# Fitting a nanobody to a DUF4258 protein

How can a binder grip a surface crowded with charge? The site on this target, a bacterial DUF4258 domain-containing protein, is mostly helical, with glutamates and lysines surrounding a few hydrophobic side chains. A binder must cover the nonpolar patches while leaving polar groups access to water or new partners.

Target sequence: MKNYQHFHEKIIELAKKHILYTPHAIRQMNSEKRMITTNDVEKVISGGRIIEDYPDDKRGHSCLMHAEINERHIHIVCAPKDNYVAIITAYVPDKEIWSNNFNTRIKK

Starting nanobody: QVQLVESGGGLVQPGRSLRLSCAASGYTIGYYGMAWYRQAPGKQRELVASIFIFDSTDYADSVKGRFTISRDNGKNTVYLQMNSLKPEDTAVYYCNVLSGNYWGQGTQVTVSS

In silico complex, binder last:
Amino acid sequence: MKNYQHFHEKIIELAKKHILYTPHAIRQMNSEKRMITTNDVEKVISGGRIIEDYPDDKRGHSCLMHAEINERHIHIVCAPKDNYVAIITAYVPDKEIWSNNFNTRIKK
Amino acid sequence: QVQLVESGGGLVQPGRSLRLSCAASGYTIGYYGMAWYRQAPGKQRELVASIFIFDSTDYADSVKGRFTISRDNGKNTVYLQMNSLKPEDTAVYYCNVLSGNYWGQGTQVTVSS
Repeated sequence: MKNYQHFHEKIIELAKKHILYTPHAIRQMNSEKRMITTNDVEKVISGGRIIEDYPDDKRGHSCLMHAEINERHIHIVCAPKDNYVAIITAYVPDKEIWSNNFNTRIKK
Repeated sequence: QVQLVESGGGLVQPGRSLRLSCAASGYTIGYYGMAWYRQAPGKQRELVASIFIFDSTDYADSVKGRFTISRDNGKNTVYLQMNSLKPEDTAVYYCNVLSGNYWGQGTQVTVSS
């Protein structure tokens, strides 16, 4: 099991400075009957877990985070930048793609 | 190296208040979501209150309006203010880091007439 503690702390420290949302993230957060709020994203950042790491992402080192917030599971993809955290996307994970705990992908 | 130490528990009459503290060492709690859990004898551990970045909070329905979670990042300490205590609040109370697997030893709260 990888230890993401240092990377996670970097993300949180930068989120305290500034969180910026891509247009794609805003569309995803607003496009469903179940609105994902900026407050939900903030709770996932500080109280969730990094479940996938993308060090070679062309948009910079990013990760997938998961938390259960108010009886629903939320995934976010985010990347720490110089002075902020970029929220690349946020969504409610699909039961057909993710395991029952939403931490691992279902094997094909 | 991470330690969480709960304190402030005790025996109190119904309707009274207690304030629990959770002091952290080897860990900077201001980065993470923190929580209080409780476990009564013969029952599973249950989430009581959580505090997140920017000090947003969540509470179990059974304690809403009576309990308040807070923290002092300068003292690296999380608090649980418990008002209007009821016998059903009797439990060992544990502090926890939500993103990790770090638990304190617990502090006993007993509410009885």

All structures and effects here are computed, and none comes from a binding measurement. Numbering runs sequentially along each chain, without an antibody scheme. Each round makes changes to the parent, the best nanobody so far; CDR1, CDR2 and CDR3 are its binding loops.

## Round 1

What happens with G33S in CDR1 and F52M in CDR2?

Prediction: a large loss, with no reliable pose. In the parent, G33 hydrogen-bonds backbone to backbone with target S46, and F52 rests on target K43 and G47. Serine may crowd that close approach, or methionine may poorly replace a flat ring.

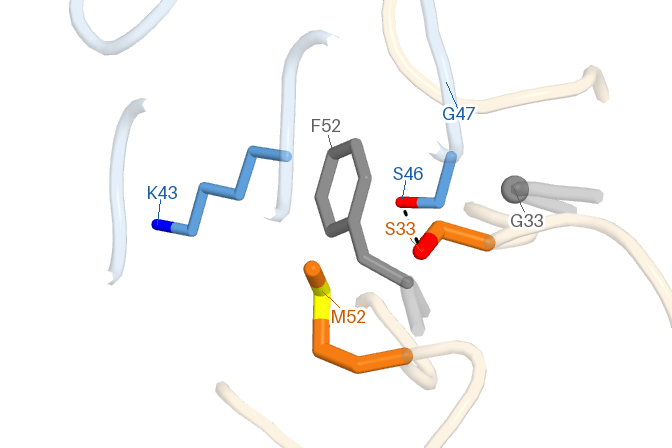
F52M and G33S near target K43, S46 and G47, with old side chains gray, new ones orange and target residues blue. These views use one predicted model apiece and draw its polar contacts as dashes; some don't hold up in repeat predictions, and the text doesn't count them.

## Round 2

How do Y31F, T57L and L98I fare together?

Prediction: they are very harmful. The parent's Y31 lies against target I12 and E13, T57 grazes target K43, and L98 covers target G47. The changes remove hydroxyls and shift a side-chain branch, but the variant cannot be placed confidently, so the cause is unclear.

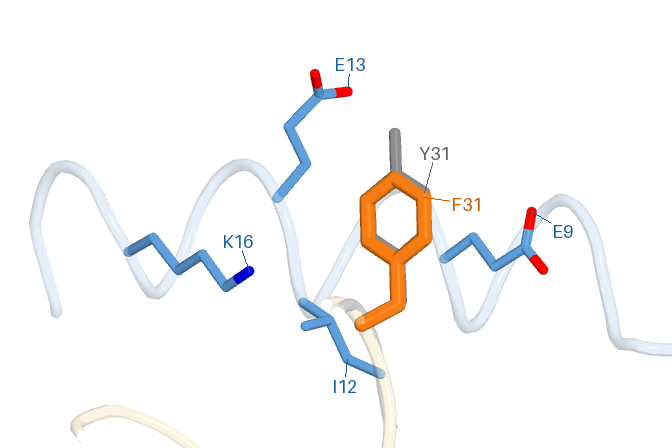
Y31F beside target E9, I12, E13 and K16.

## Round 3

What does pairing G33S with F54E do?

Prediction: binding weakens greatly, and no dependable pose emerges. The parent's F54 packs against target K16 and E42. Glutamate could pair with the lysine, but it sacrifices the ring and may repel E42. G33S, again next to target S46, could also contribute.

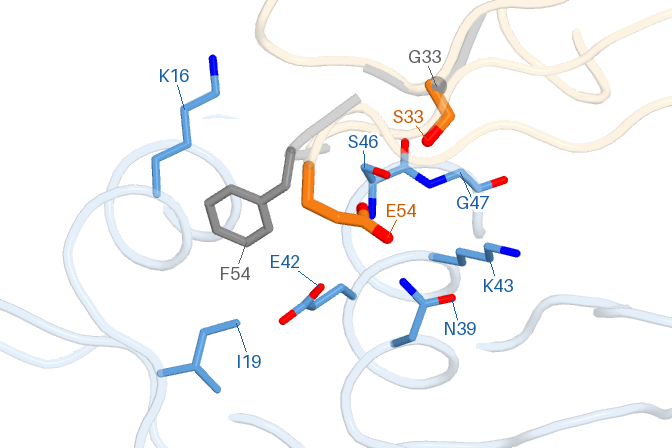
F54E and G33S overlaid on the parent's pose near target K16, E42 and S46.

## Round 4

What is the effect of Y32H, G33P and L98N?

Prediction: strongly negative, with the binder's placement uncertain. The parent's Y32 contacts target E9 and I12. Proline at 33 has no backbone NH, which could disrupt pairing with target S46, while asparagine puts a polar group where L98 covers target G47.

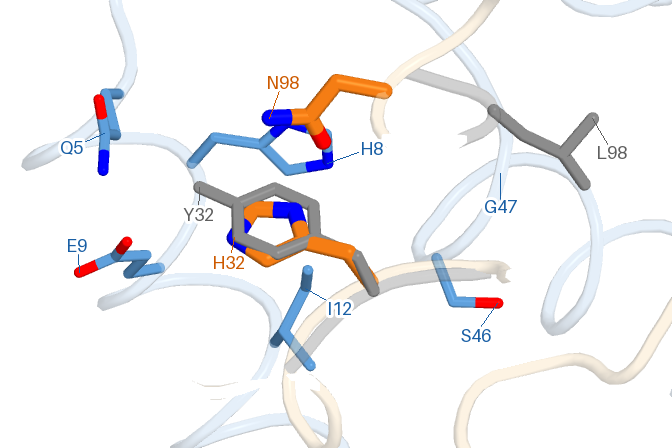
Y32H and L98N overlaid on the parent's pose near target E9, I12 and G47.

## Round 5

How does Y32H fare alongside G30W and D58Y?

Prediction: the variant comes out behind and lacks a trustworthy pose. Tryptophan adds bulk at binder G30, which has no steady target contact, and tyrosine removes the charge behind D58's salt bridge to target K43. Their separate effects are unknown.

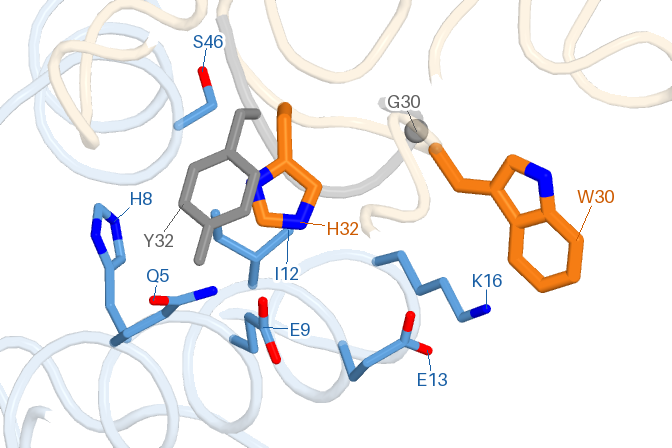
Y32H and G30W near target E9, I12, E13 and K16.

## Round 6

What does Y32H do alone?

Prediction: it is helpful, and this variant becomes the parent. Histidine still packs on target E9 and I12 but loses tyrosine's hydrogen bond to E9. Binder Y102 gains a hydrogen bond to target Q5, while binder S99 loses its bonds to the backbone of target S46 and G48. This trade does not clearly explain the gain, but it suggests that the accompanying changes drive the losses in rounds 4 and 5.

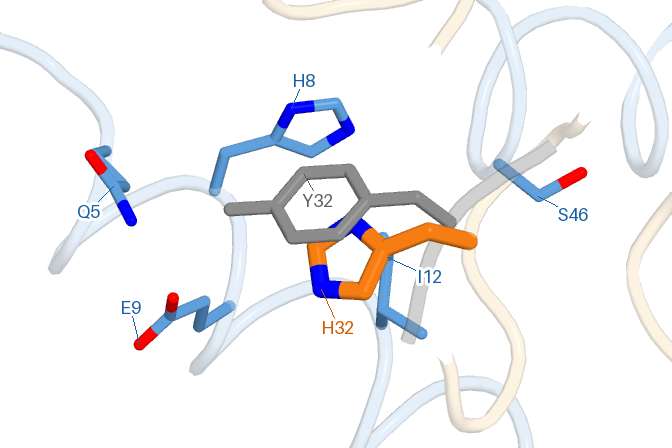
Y32H beside target Q5, H8, E9 and I12.

## Round 7

What follows from Y31D, F54L and L98R?

Prediction: a steep loss, without a credible pose. In this parent, Y31 touches target K16, F54 spans target K16 and E42, and L98 sits on target G47. Aspartate near the target's glutamates, the missing ring or bulky arginine could each be costly.

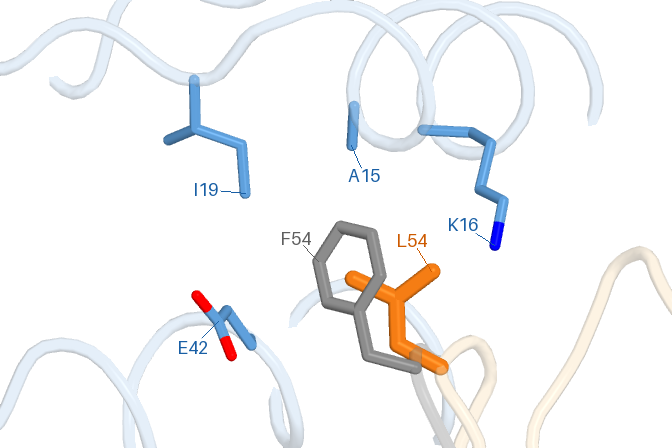
F54L overlaid on the parent's pose near target K16 and E42.

## Round 8

How do F52Y and I53L affect CDR2's fit?

Prediction: binding strengthens, and both changes carry forward. Y52 keeps phenylalanine's packing on target K43, G47 and I69. L53 retains the backbone hydrogen bond to target S46, but its packing narrows from target A15, K16, E42 and S46 to E42. Leucine may fit more comfortably, though the contacts do not show which change helps.

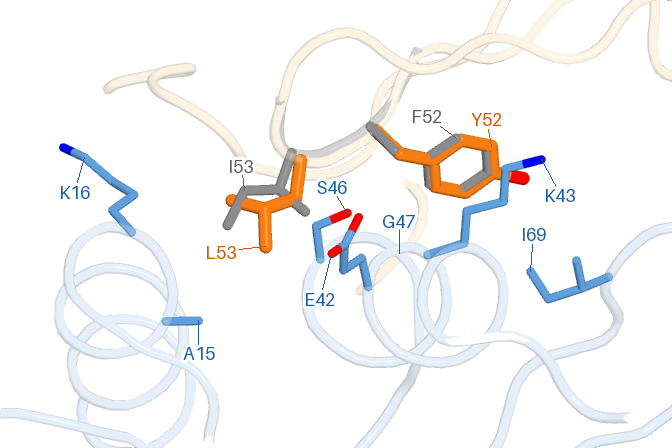
I53L and F52Y near target E42, K43, S46, G47 and I69.

## Round 9

What comes of combining H32Y, G33A and G100P?

Prediction: the effect is strongly negative. Y32 regains its hydrogen bond to target E9 and adds packing on target H8. A33 keeps the backbone bond to target S46 and now presses against that residue, while P100 in CDR3, like the glycine before it, makes no steady contact.

Binder S99 recovers its bond to target G48, but Y52 loses touch with target G47 and Y102 with target Q5. Alanine's methyl may nudge the binder out of position.

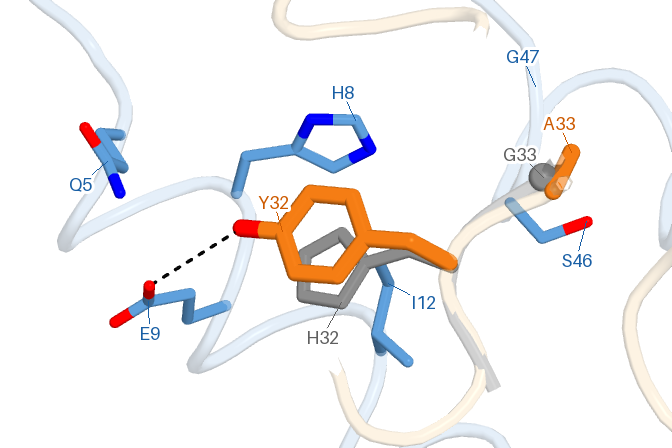
H32Y and G33A near target H8, E9, I12 and S46.

## Round 10

What about Y31T with H32Y and G100P?

Prediction: this variant comes out ahead and becomes the parent. Where Y31 touches target K16, the smaller T31 packs on target E9 and I12 and hydrogen-bonds to target E13. Y32 packs on target H8, E9 and I12, bonding to E9 and the backbone of target Q5, which P100 only brushes.

Target K16 gains a hydrogen bond from binder G30's backbone and packing from L53, while D58 now also packs on target K43. Since round 9 shares H32Y and G100P, the contrast points to adding T31, keeping G33, or both.

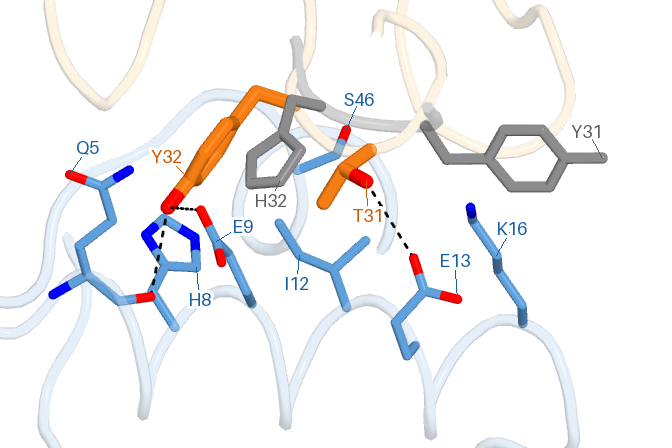
H32Y and Y31T near target Q5, E9, I12 and E13.

## Round 11

What does F54A do by itself?

Prediction: it is very harmful. Phenylalanine packs on target K16 and E42, whereas alanine scarcely reaches E42. Binder L53 picks up contact with E42, and Y102 loses its bond to target Q5. The ring probably matters because it covers the nonpolar stems of these charged side chains.

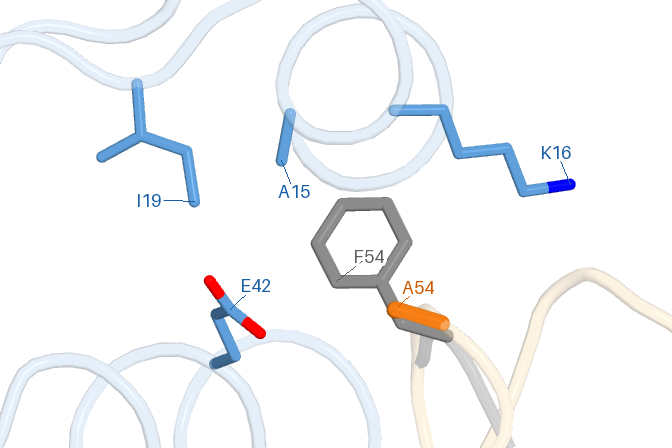
F54A beside target K16 and E42.

## Round 12

What is the effect of L53F?

Prediction: a large loss. Leucine packs on target K16, and phenylalanine extends this to target I12, E42, I45 and S46. However, the backbone hydrogen bond to S46 disappears, as do binder T31's bond to target E13 and Y52's contact with target I69. The ring may wedge the surfaces apart.

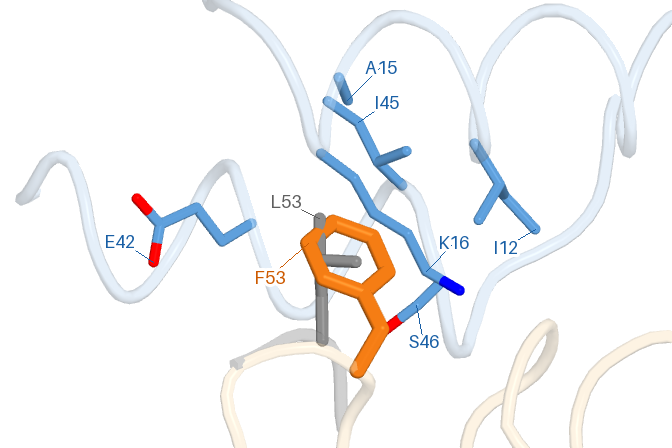
L53F among target I12, K16, E42, I45 and S46.

## Round 13

Where do Y32D, Y52F and D58E leave the design?

Prediction: far behind, with no convincing pose. Y52F removes a hydroxyl from the ring on target K43, G47 and I69, and D58E lengthens K43's salt-bridge partner. Y32D is a plausible culprit, though untested alone, because it replaces a well-packed ring with negative charge beside target E9.

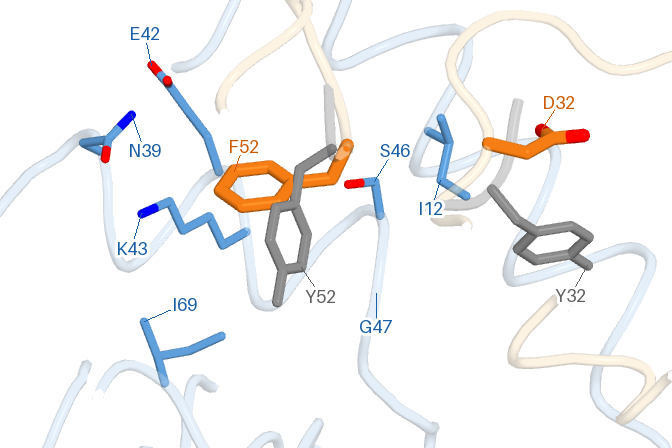
Y32D and Y52F overlaid on the parent's pose near target I12, K43, G47 and I69.

## Round 14

How do L53M and S56Y fare in CDR2?

Prediction: binding weakens sharply. M53 keeps leucine's backbone bond to target S46 and spreads beyond target K16 to A15, E42, I45 and S46. Y56 keeps serine's hydrogen bond to target N39, adds one to target E42, and packs on both and on K43.

Elsewhere, binder T31, S99 and Y102 lose their bonds to target E13, S46 and Q5, respectively. Extra bulk in CDR2 may unseat the other loops.

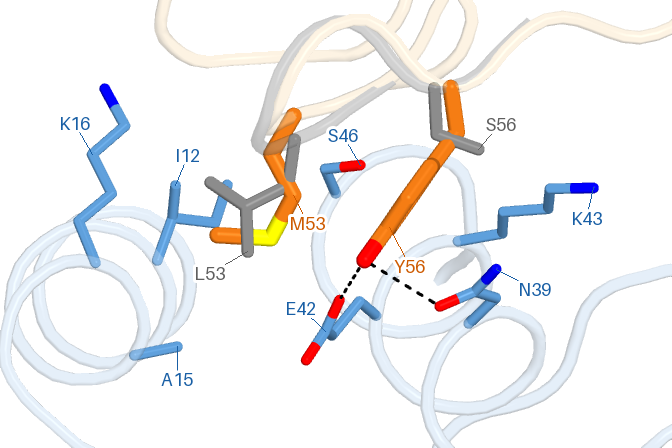
L53M and S56Y near target K16, N39, E42 and K43.

## Round 15

What happens with T31N, L53F and F54P?

Prediction: the set is very harmful, and its pose is unresolved. Asparagine replaces the threonine bonded to target E13, F53 adds bulk near target S46, and proline removes the aromatic ring on target K16 and E42. The latter two echo the losses in rounds 11 and 12, so T31N cannot be judged.

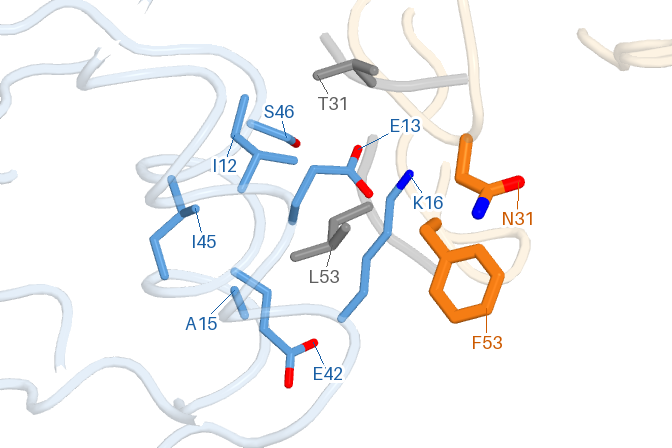
L53F and T31N overlaid on the parent's pose near target E13, K16 and S46.

## Round 16

What does D58Q do?

Prediction: it is essentially neutral, and the parent stays. Glutamine gives up aspartate's salt bridge and packing with target K43 and rests on target N70 instead. Binder T57's backbone gains a hydrogen bond to K43, which may compensate.

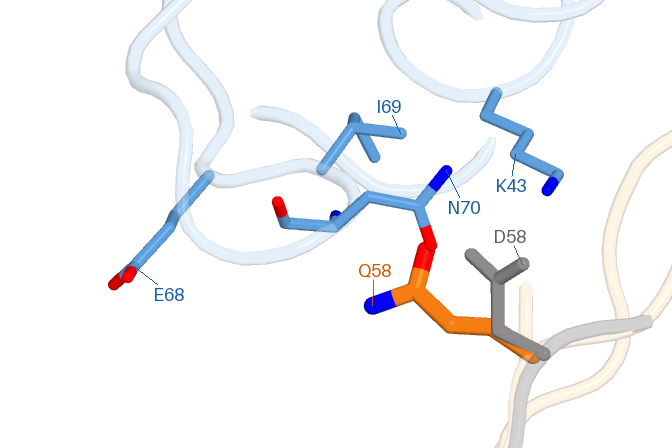
D58Q near target K43 and N70.

## What this target wants

The best design comes from round 10 and is far ahead of the start in the prediction. It carries Y31T, F52Y, I53L and G100P, with position 32 back to tyrosine.

Final nanobody: QVQLVESGGGLVQPGRSLRLSCAASGYTIGTYGMAWYRQAPGKQRELVASIYLFDSTDYADSVKGRFTISRDNGKNTVYLQMNSLKPEDTAVYYCNVLSPNYWGQGTQVTVSS

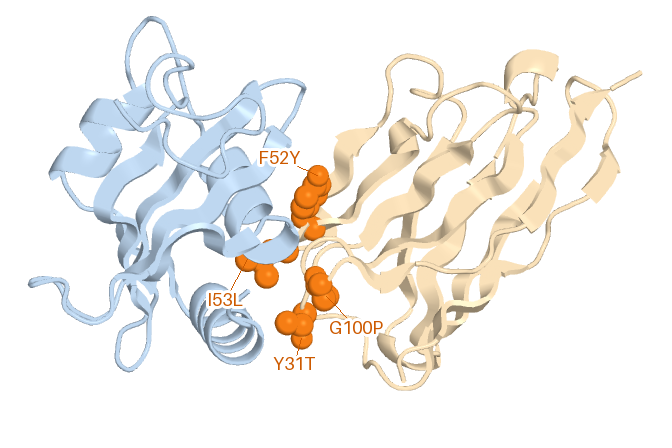
The final complex, with the target pale blue, the binder pale orange and side chains that differ from the start as orange spheres.

In CDR1, the predictions favor small, polar T31 by target E13, a ring at 32 over target E9 and I12, and glycine at 33 against target S46. Histidine leads at 32 in one setting, while tyrosine appears in the best design. Every variant replacing G33 falls far behind, though always with other changes.

In CDR2, they favor aromatic Y52 over target K43 and G47, medium-sized L53 with its backbone bonded to target S46, and the ring of F54 across target K16 and E42. S56 bonds to target N39, and position 58 accepts aspartate or glutamine. In CDR3, L98 covers target G47 while S99 and Y102 supply hydrogen bonds, although none is tested alone.

The predictions argue most directly against removing the ring at 54 or adding one at 53. Extra local contacts are also a poor guide when they come at the expense of hydrogen bonds elsewhere in the interface.